User: The target is a PRD domain-containing protein from Ligilactobacillus acidipiscis.

Target sequence: MDSLYLIEKRTGIRLPKSELTFLTYHYVDAQNNSEGTIQSAKLAELTNRAIEIVQYHYQLILDQNSANYVRFVTHLRFFILRQLHQGSEEVPKVDPQLLAIVKENYKKAFQGAQKVGKMLIEIMGCQVSEEELFYLTLHIDRVTRRQ

Starting minibinder: MNIEKKIKIEEAIKAFKKFNSSFEEPIKSSSGSGGNMSEILDEYVDIALALIDRFMSLYMEIIEEEEDDD

The predicted pose of the binder on its target:
Amino acid sequence: MDSLYLIEKRTGIRLPKSELTFLTYHYVDAQNNSEGTIQSAKLAELTNRAIEIVQYHYQLILDQNSANYVRFVTHLRFFILRQLHQGSEEVPKVDPQLLAIVKENYKKAFQGAQKVGKMLIEIMGCQVSEEELFYLTLHIDRVTRRQ
Amino acid sequence: MNIEKKIKIEEAIKAFKKFNSSFEEPIKSSSGSGGNMSEILDEYVDIALALIDRFMSLYMEIIEEEEDDD
Repeated sequence: MDSLYLIEKRTGIRLPKSELTFLTYHYVDAQNNSEGTIQSAKLAELTNRAIEIVQYHYQLILDQNSANYVRFVTHLRFFILRQLHQGSEEVPKVDPQLLAIVKENYKKAFQGAQKVGKMLIEIMGCQVSEEELFYLTLHIDRVTRRQ
Repeated sequence: MNIEKKIKIEEAIKAFKKFNSSFEEPIKSSSGSGGNMSEILDEYVDIALALIDRFMSLYMEIIEEEEDDD
């Protein structure tokens, strides 16, 4: 996937290719000794629950060998880790008109994202912003397209 | 507190803003025509995913370093 080329071609902005490659596939819990083994187990449990919610919602089994699966799981783990560390920083804001278009055009994926978000709110007591749901929707759409 | 990482995050946010701006007109124009919307959204989604992945990774590096604050 040559998304850096597409970004540069569309926007005229150059992003360092090596940073995207290394950072995108890097797992945080493999990098350091996170305090508390309980948080590592909780991360795995919540990540698996989110995957199960999406699989049940779509009535399919996700392809664990696909790049989109890796991106989806990586995004989930980063989101959950932020909440476990009491992070309140939001992901980049999205124009409300674009948000509405995505909700309408990716309705099933948005509904799946809402179910995942509800599970996280109920278990962790966290807040899930519309922007978090938006980006989760994009990941769910891509990971479920090729069944 | 790493100033170099803050600059990288700010650069990623700038890229995201410019990216979103570059899709405002194509999206507005195609919503009336209908035929191009799917292709424009697919291109938008592919690029948006690459940008959010980078943004999340940079944020995780900051959180990892700030765990030593306490």

All structures and effects on binding here are computed, and none has been measured.

What do the binder edits P26R and L51I do together?

Model: The mutant is a poorer predicted binder, so the parent sequence stays. In the parent, P26 in helix 1 only grazes target R10, while L51 in helix 2 rests against target I7. The mutant cannot be placed reliably on the target, and either the added charge or the reshaped hydrophobic side chain could be responsible.

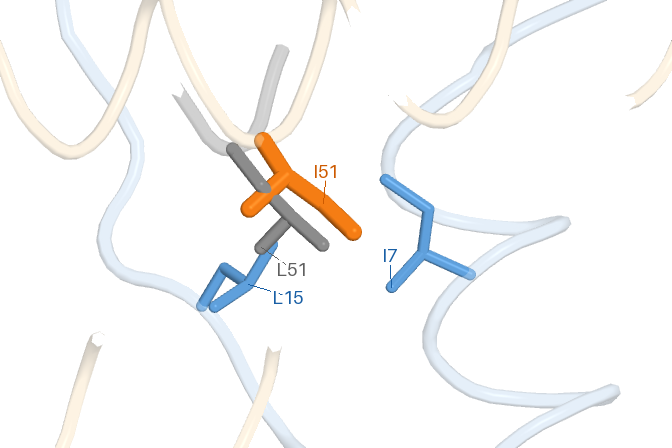
L51I beside target I7 and L15, with the old side chain in gray, the new one in orange and target residues in blue. Throughout, dashed lines are the polar contacts of just the one model drawn; some don't hold up in repeat predictions, and the text doesn't count them.

User: What about A15I with L41I?

Model: This pair is expected to hurt badly. Binder A15 normally lies against target I13, and binder L41 nestles among target I101, N105 and Y106. With isoleucine at both, no dependable pose emerges. Its branching near the backbone may fit one of these sites poorly.

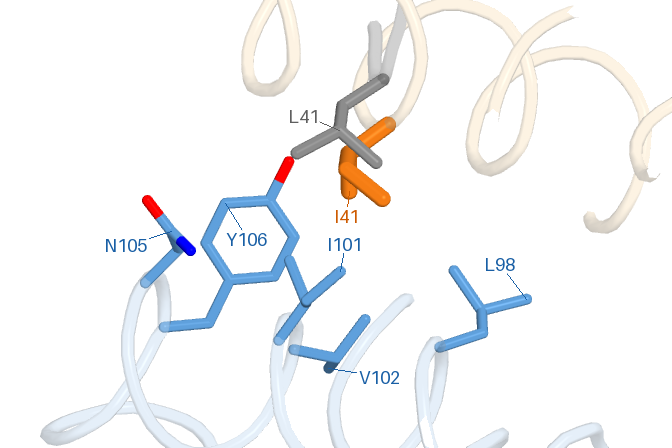
L41I with target L98, I101, V102, N105 and Y106.

User: How does L49F with S57D fare?

Model: It is far inferior by the score. Binder L49 fits against target L138, H139 and R142, its backbone hydrogen-bonding to target R71, and binder S57 touches target L23. The mutant's placement is uncertain. A ring might crowd the first site, or a charge might suit the second poorly.

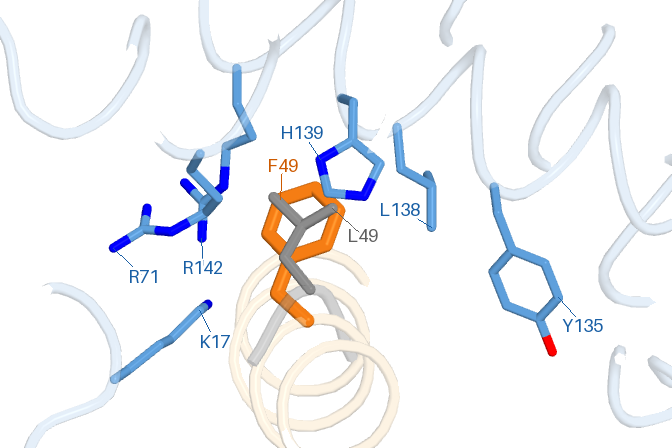
L49F with target R71, Y135, L138, H139 and R142.

User: And A48G with E64M, both in helix 2?

Model: Predicted binding is about the same, and neither edit is kept. Binder position 48 only brushes target L138 as either alanine or glycine. M64 reaches target L20, where the glutamate had no stable partner, but binder I52 loses touch with target P92. Gains and losses may cancel.

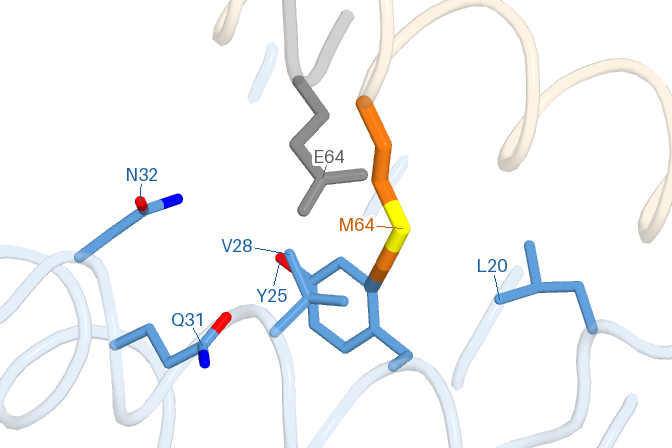
E64M with target L20, Y25, V28, Q31 and N32.

User: What happens with L49Y and D53N?

Model: They are predicted to diminish binding sharply. Tyrosine puts a ring where the leucine meets target L138, H139 and R142, and neutral asparagine cannot keep binder D53's salt bridge to target R71. Either could explain why the mutant has no convincing pose.

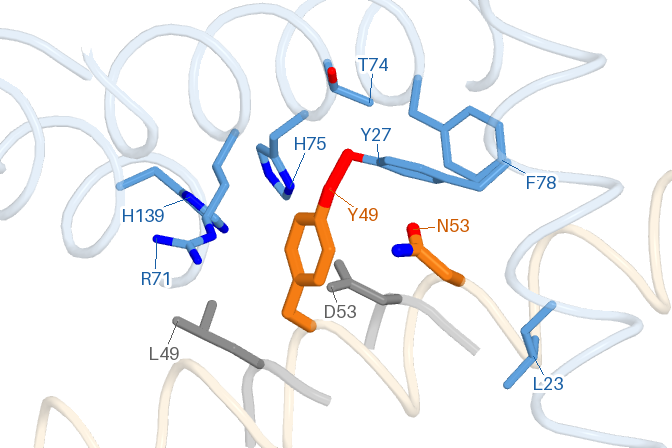
L49Y and D53N with target R71, T74, H75, F78 and H139.

User: What does L49F do alone?

Model: It gives a much poorer predicted binder, again without a reliable pose. This edit is therefore enough to account for the earlier result with S57D. The site formed by target L138, H139 and R142 probably accommodates leucine more easily than a broad, rigid ring.

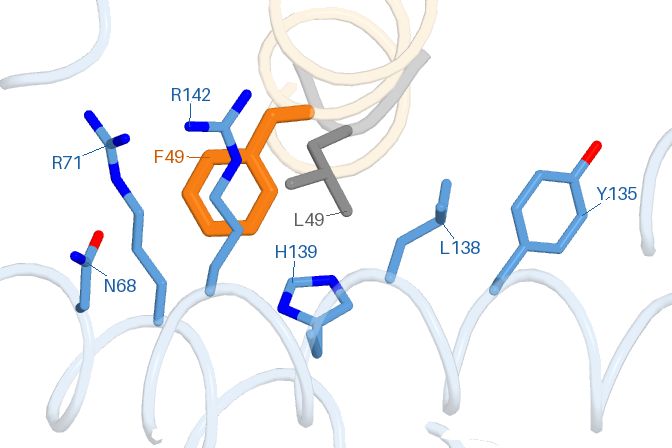
L49F with target N68, R71, Y135, L138, H139 and R142.

User: What about the charge reversal K17E in helix 1?

Model: It is predicted to boost binding greatly, and the mutant becomes the parent sequence. The lysine had no lasting target contact, whereas E17 lies against target P92 and K93 and hydrogen-bonds to the K93 backbone. A negative side chain plausibly suits this lysine-bearing loop better.

The binder also shifts. Its I13 meets target E90 and P92, and its N20 hydrogen-bonds to target Y135, while hydrogen bonds from binder K18, D42 and L49 are lost.

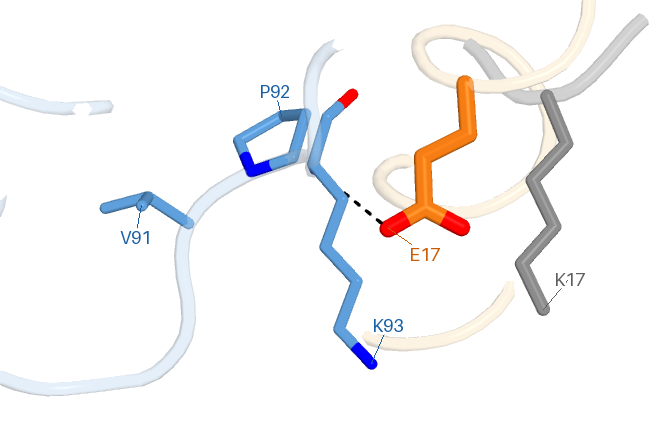
K17E with target V91, P92 and K93.

User: How do E10W and F23W do in that helix?

Model: Together they are expected to help, and both join the parent sequence. Binder E10 sat near target E90, so tryptophan removes a likely repulsion, though it makes little contact itself. W23 only skims target R10, as the phenylalanine did. Elsewhere, binder D42 regains its hydrogen bond to target Y106. Charge relief is a plausible reason, but neither edit is tested alone.

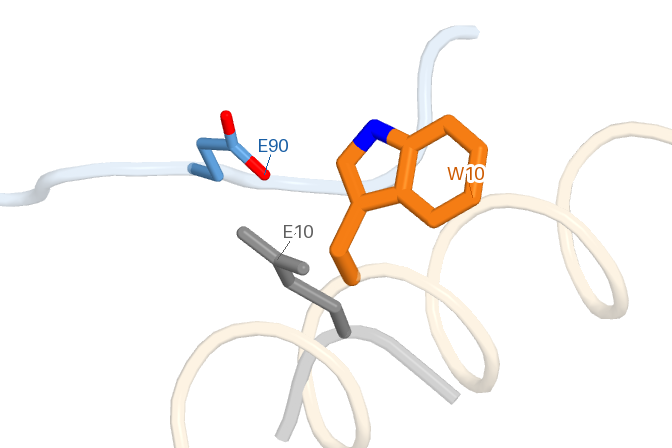
E10W beside target E90.

User: What does S57P do?

Model: The mutant is inferior by the score. The serine lightly touched target L20 and L23, and the proline just reaches target T24. The pose moves, bringing binder M60 onto target L81 but costing binder R54 its contacts with target I13 and R14. Proline lacks a backbone NH and may distort helix 2.

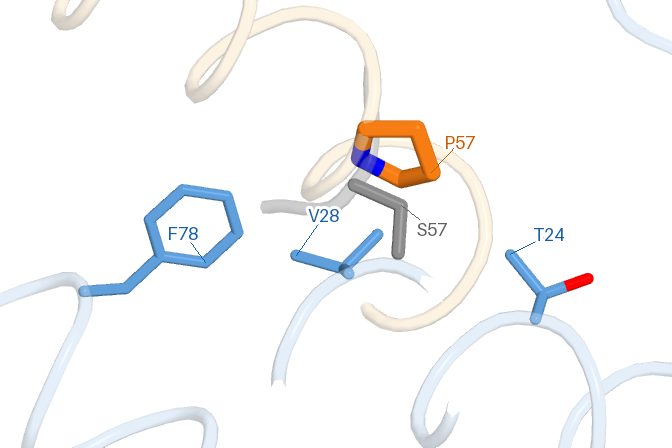
S57P with target T24, V28 and F78, the old binder laid onto the new pose.

User: And R54S, nearby in that helix?

Model: Predicted binding is greatly diminished. Binder R54 stretches along target I13, R14, L15 and P16, hydrogen-bonding to the backbone of the first two. Serine is probably too short to replace those contacts, and the mutant finds no trustworthy pose.

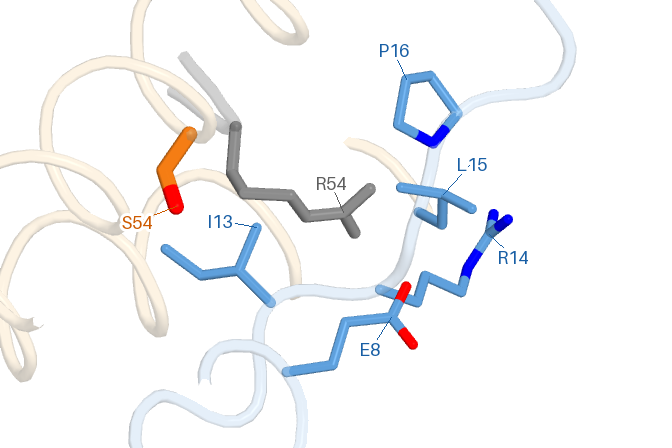
R54S with target E8, I13, R14, L15 and P16, the mutant laid onto the parent's pose.

User: What about L49M with E64N?

Model: The two leave predicted binding essentially unchanged, so the parent sequence stands. Despite a shift in pose, M49 keeps the leucine's contacts with target R71, L138, H139 and R142. A flexible, nonaromatic chain seems to fit where rings do not. Binder position 64 stays marginal, with asparagine just grazing target Y27.

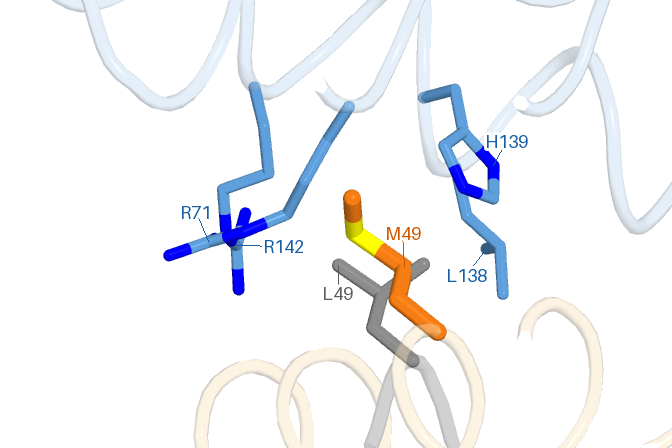
L49M with target R71, L138, H139 and R142.

User: How do D42E and R54K compare with the parent sequence?

Model: They are about level by the score and are not carried forward. E42 preserves the aspartate's hydrogen bond to target Y106 and its salt bridges to target R142 and R145. K54 gives up the arginine's hydrogen bonds but rests on target L4 and L15. Given the serine result, length or positive charge may matter more here than those particular bonds.

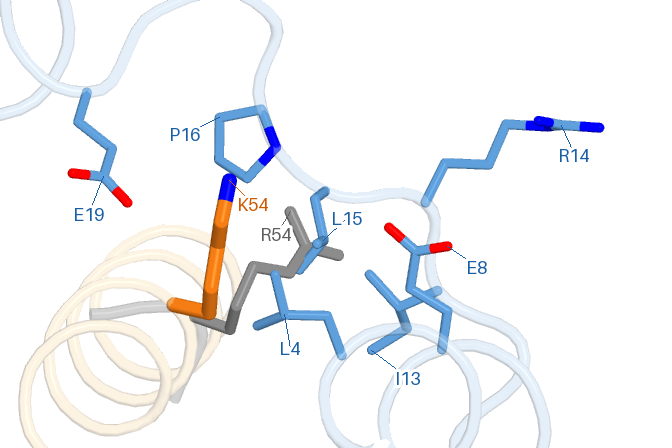
R54K with target L4, E8, I13, R14, L15, P16 and E19.

User: What happens with E43W in helix 2?

Model: It is expected to hurt severely, and the mutant's pose is unreliable. Binder E43 formed a salt bridge with target R10 in the starting design but has no persistent partner in the parent sequence, so the contacts do not explain this result.

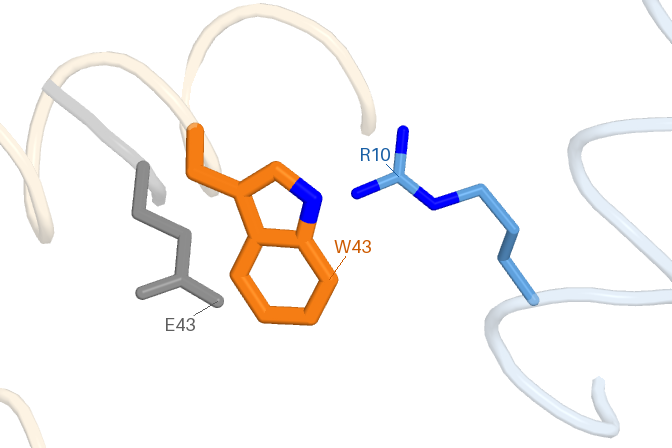
E43W near target R10.

User: And E24R in helix 1?

Model: That mutant is a poorer predicted binder. Binder E24 sits close to the like charge of target D95, and arginine turns this into a salt bridge, which looks favorable. Binder S21 loses its hydrogen bond to D95, but that also happened with D42E and R54K at no overall cost. The reason remains unclear.

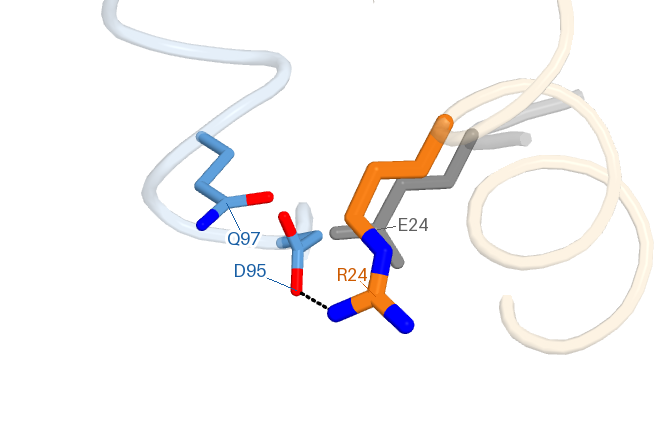
E24R with target D95 and Q97.

User: What do F16K and L41F do?

Model: They are predicted to diminish binding a great deal, leaving no credible pose. Binder F16 lies against target P92 and Y135, a surface that should suit a ring better than a charged lysine. Phenylalanine may also crowd the leucine's place among target I101, N105 and Y106. Their separate effects are unknown.

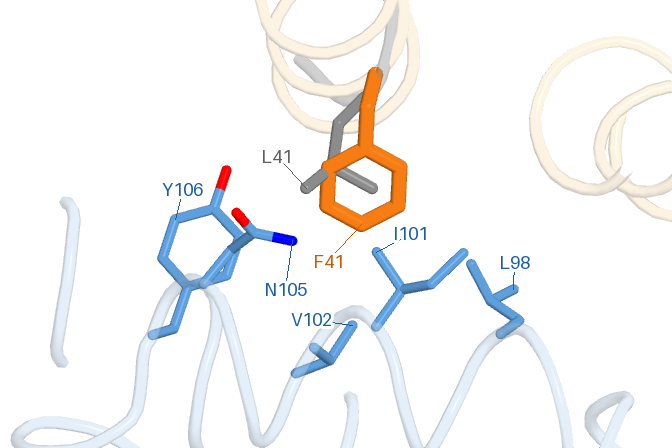
L41F with target L98, I101, V102, N105 and Y106.

User: How does L51V with E64S fare?

Model: It is superior by the score and becomes the parent sequence. Binder L51 touched target I7 and T11, whereas valine has no regular contact. Position 64 trades glancing contacts with target L23, H26 and Y27 for one with target M1. The pose shifts, bringing binder F55 against target P92 and loosening binder R54's hold on target I13 and R14. Smaller side chains may let helix 2 settle differently, though neither edit can be credited alone.

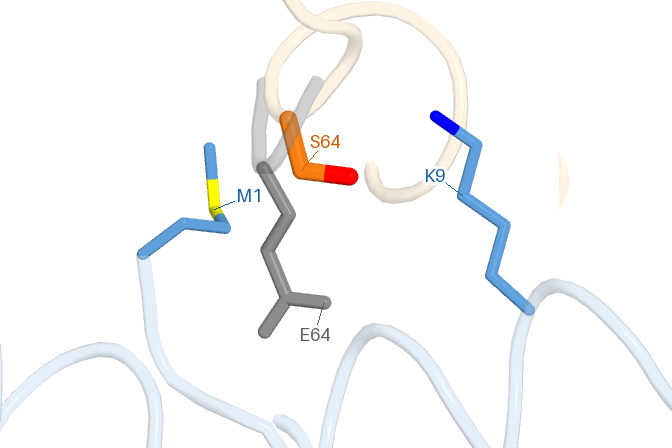
E64S with target M1 and K9, the old binder laid onto the new pose.

User: What about M56Y with E67L?

Model: This is a far poorer predicted binder, although both new residues add contacts. Y56 keeps the methionine's partners, target H75 and F78, and reaches target R82. L67, in the binder's tail, meets target A30, where glutamate had no firm contact. However, the pose moves, separating binder L49, I52 and Y59 from target R71, H139 and F78, respectively. The bulkier tyrosine may be displacing the helix.

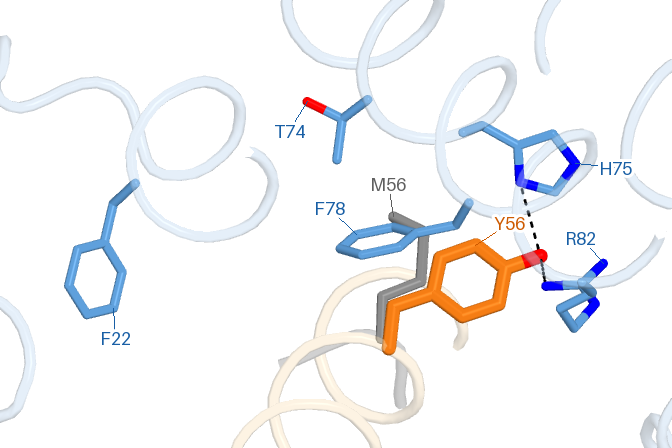
M56Y with target F22, T74, H75, F78 and R82.

User: And S64V?

Model: It makes no appreciable difference to predicted binding, so serine stays. Valine leans on target Y27, where serine only brushed target M1. As with methionine earlier, a hydrophobic contact from this position brings no evident benefit.

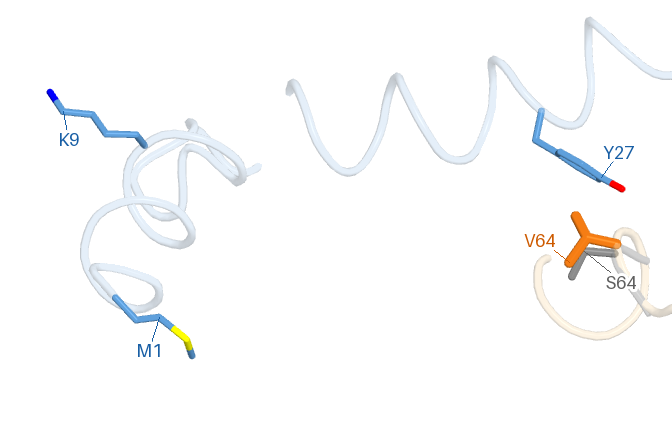
S64V with target M1, K9 and Y27.

User: Which design is best overall, and what does this target want?

Model: The best design carries E10W, K17E, F23W, L51V and E64S. It is a far better predicted binder than the start, with a confidently modelled interface.

Final sequence: MNIEKKIKIWEAIKAFEKFNSSWEEPIKSSSGSGGNMSEILDEYVDIALAVIDRFMSLYMEIISEEEDDD

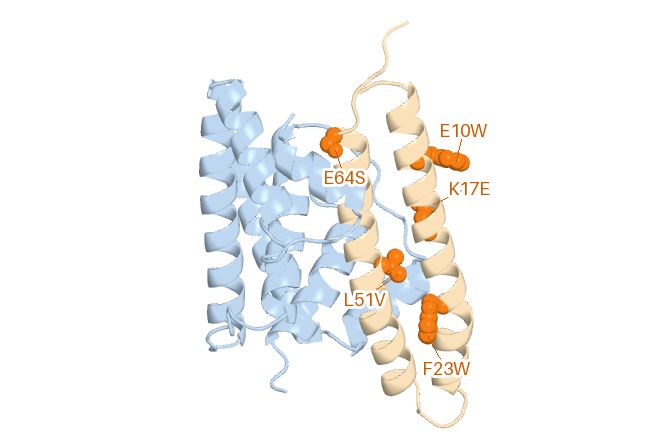
The final complex, with the target in pale blue, the binder in pale orange and side chains that differ from the start as orange spheres.

The predictions favor a hydrophobic face along helix 2. Binder L41, Y44 and V45 cover the target patch around L98, I101, Y106, F134 and L138. Binder L49 and I52 meet target H139, and binder F55, M56, Y59 and M60 gather around target F78. Position 49 appears to need leucine or methionine. Acidic residues at binder 42, 46 and 53 complement target R142, R145 and R71, and position 54 favors a long, basic side chain.

In helix 1, the predictions favor glutamate at 17, the only edit to give a large gain alone. It engages the target loop at P92 and K93, alongside the binder's hydrophobic I13 and F16 and hydrogen-bonding N20. Removing the acid at 10 and shrinking 51 and 64 may also help, though the evidence comes from paired edits.

The predictions argue against rings at 49, serine at 54, proline at 57, tryptophan at 43 and arginine at 24. Paired edits also suggest leaving F16, L41 and M56 alone. An added contact or salt bridge is expected to help only when the binder as a whole still fits.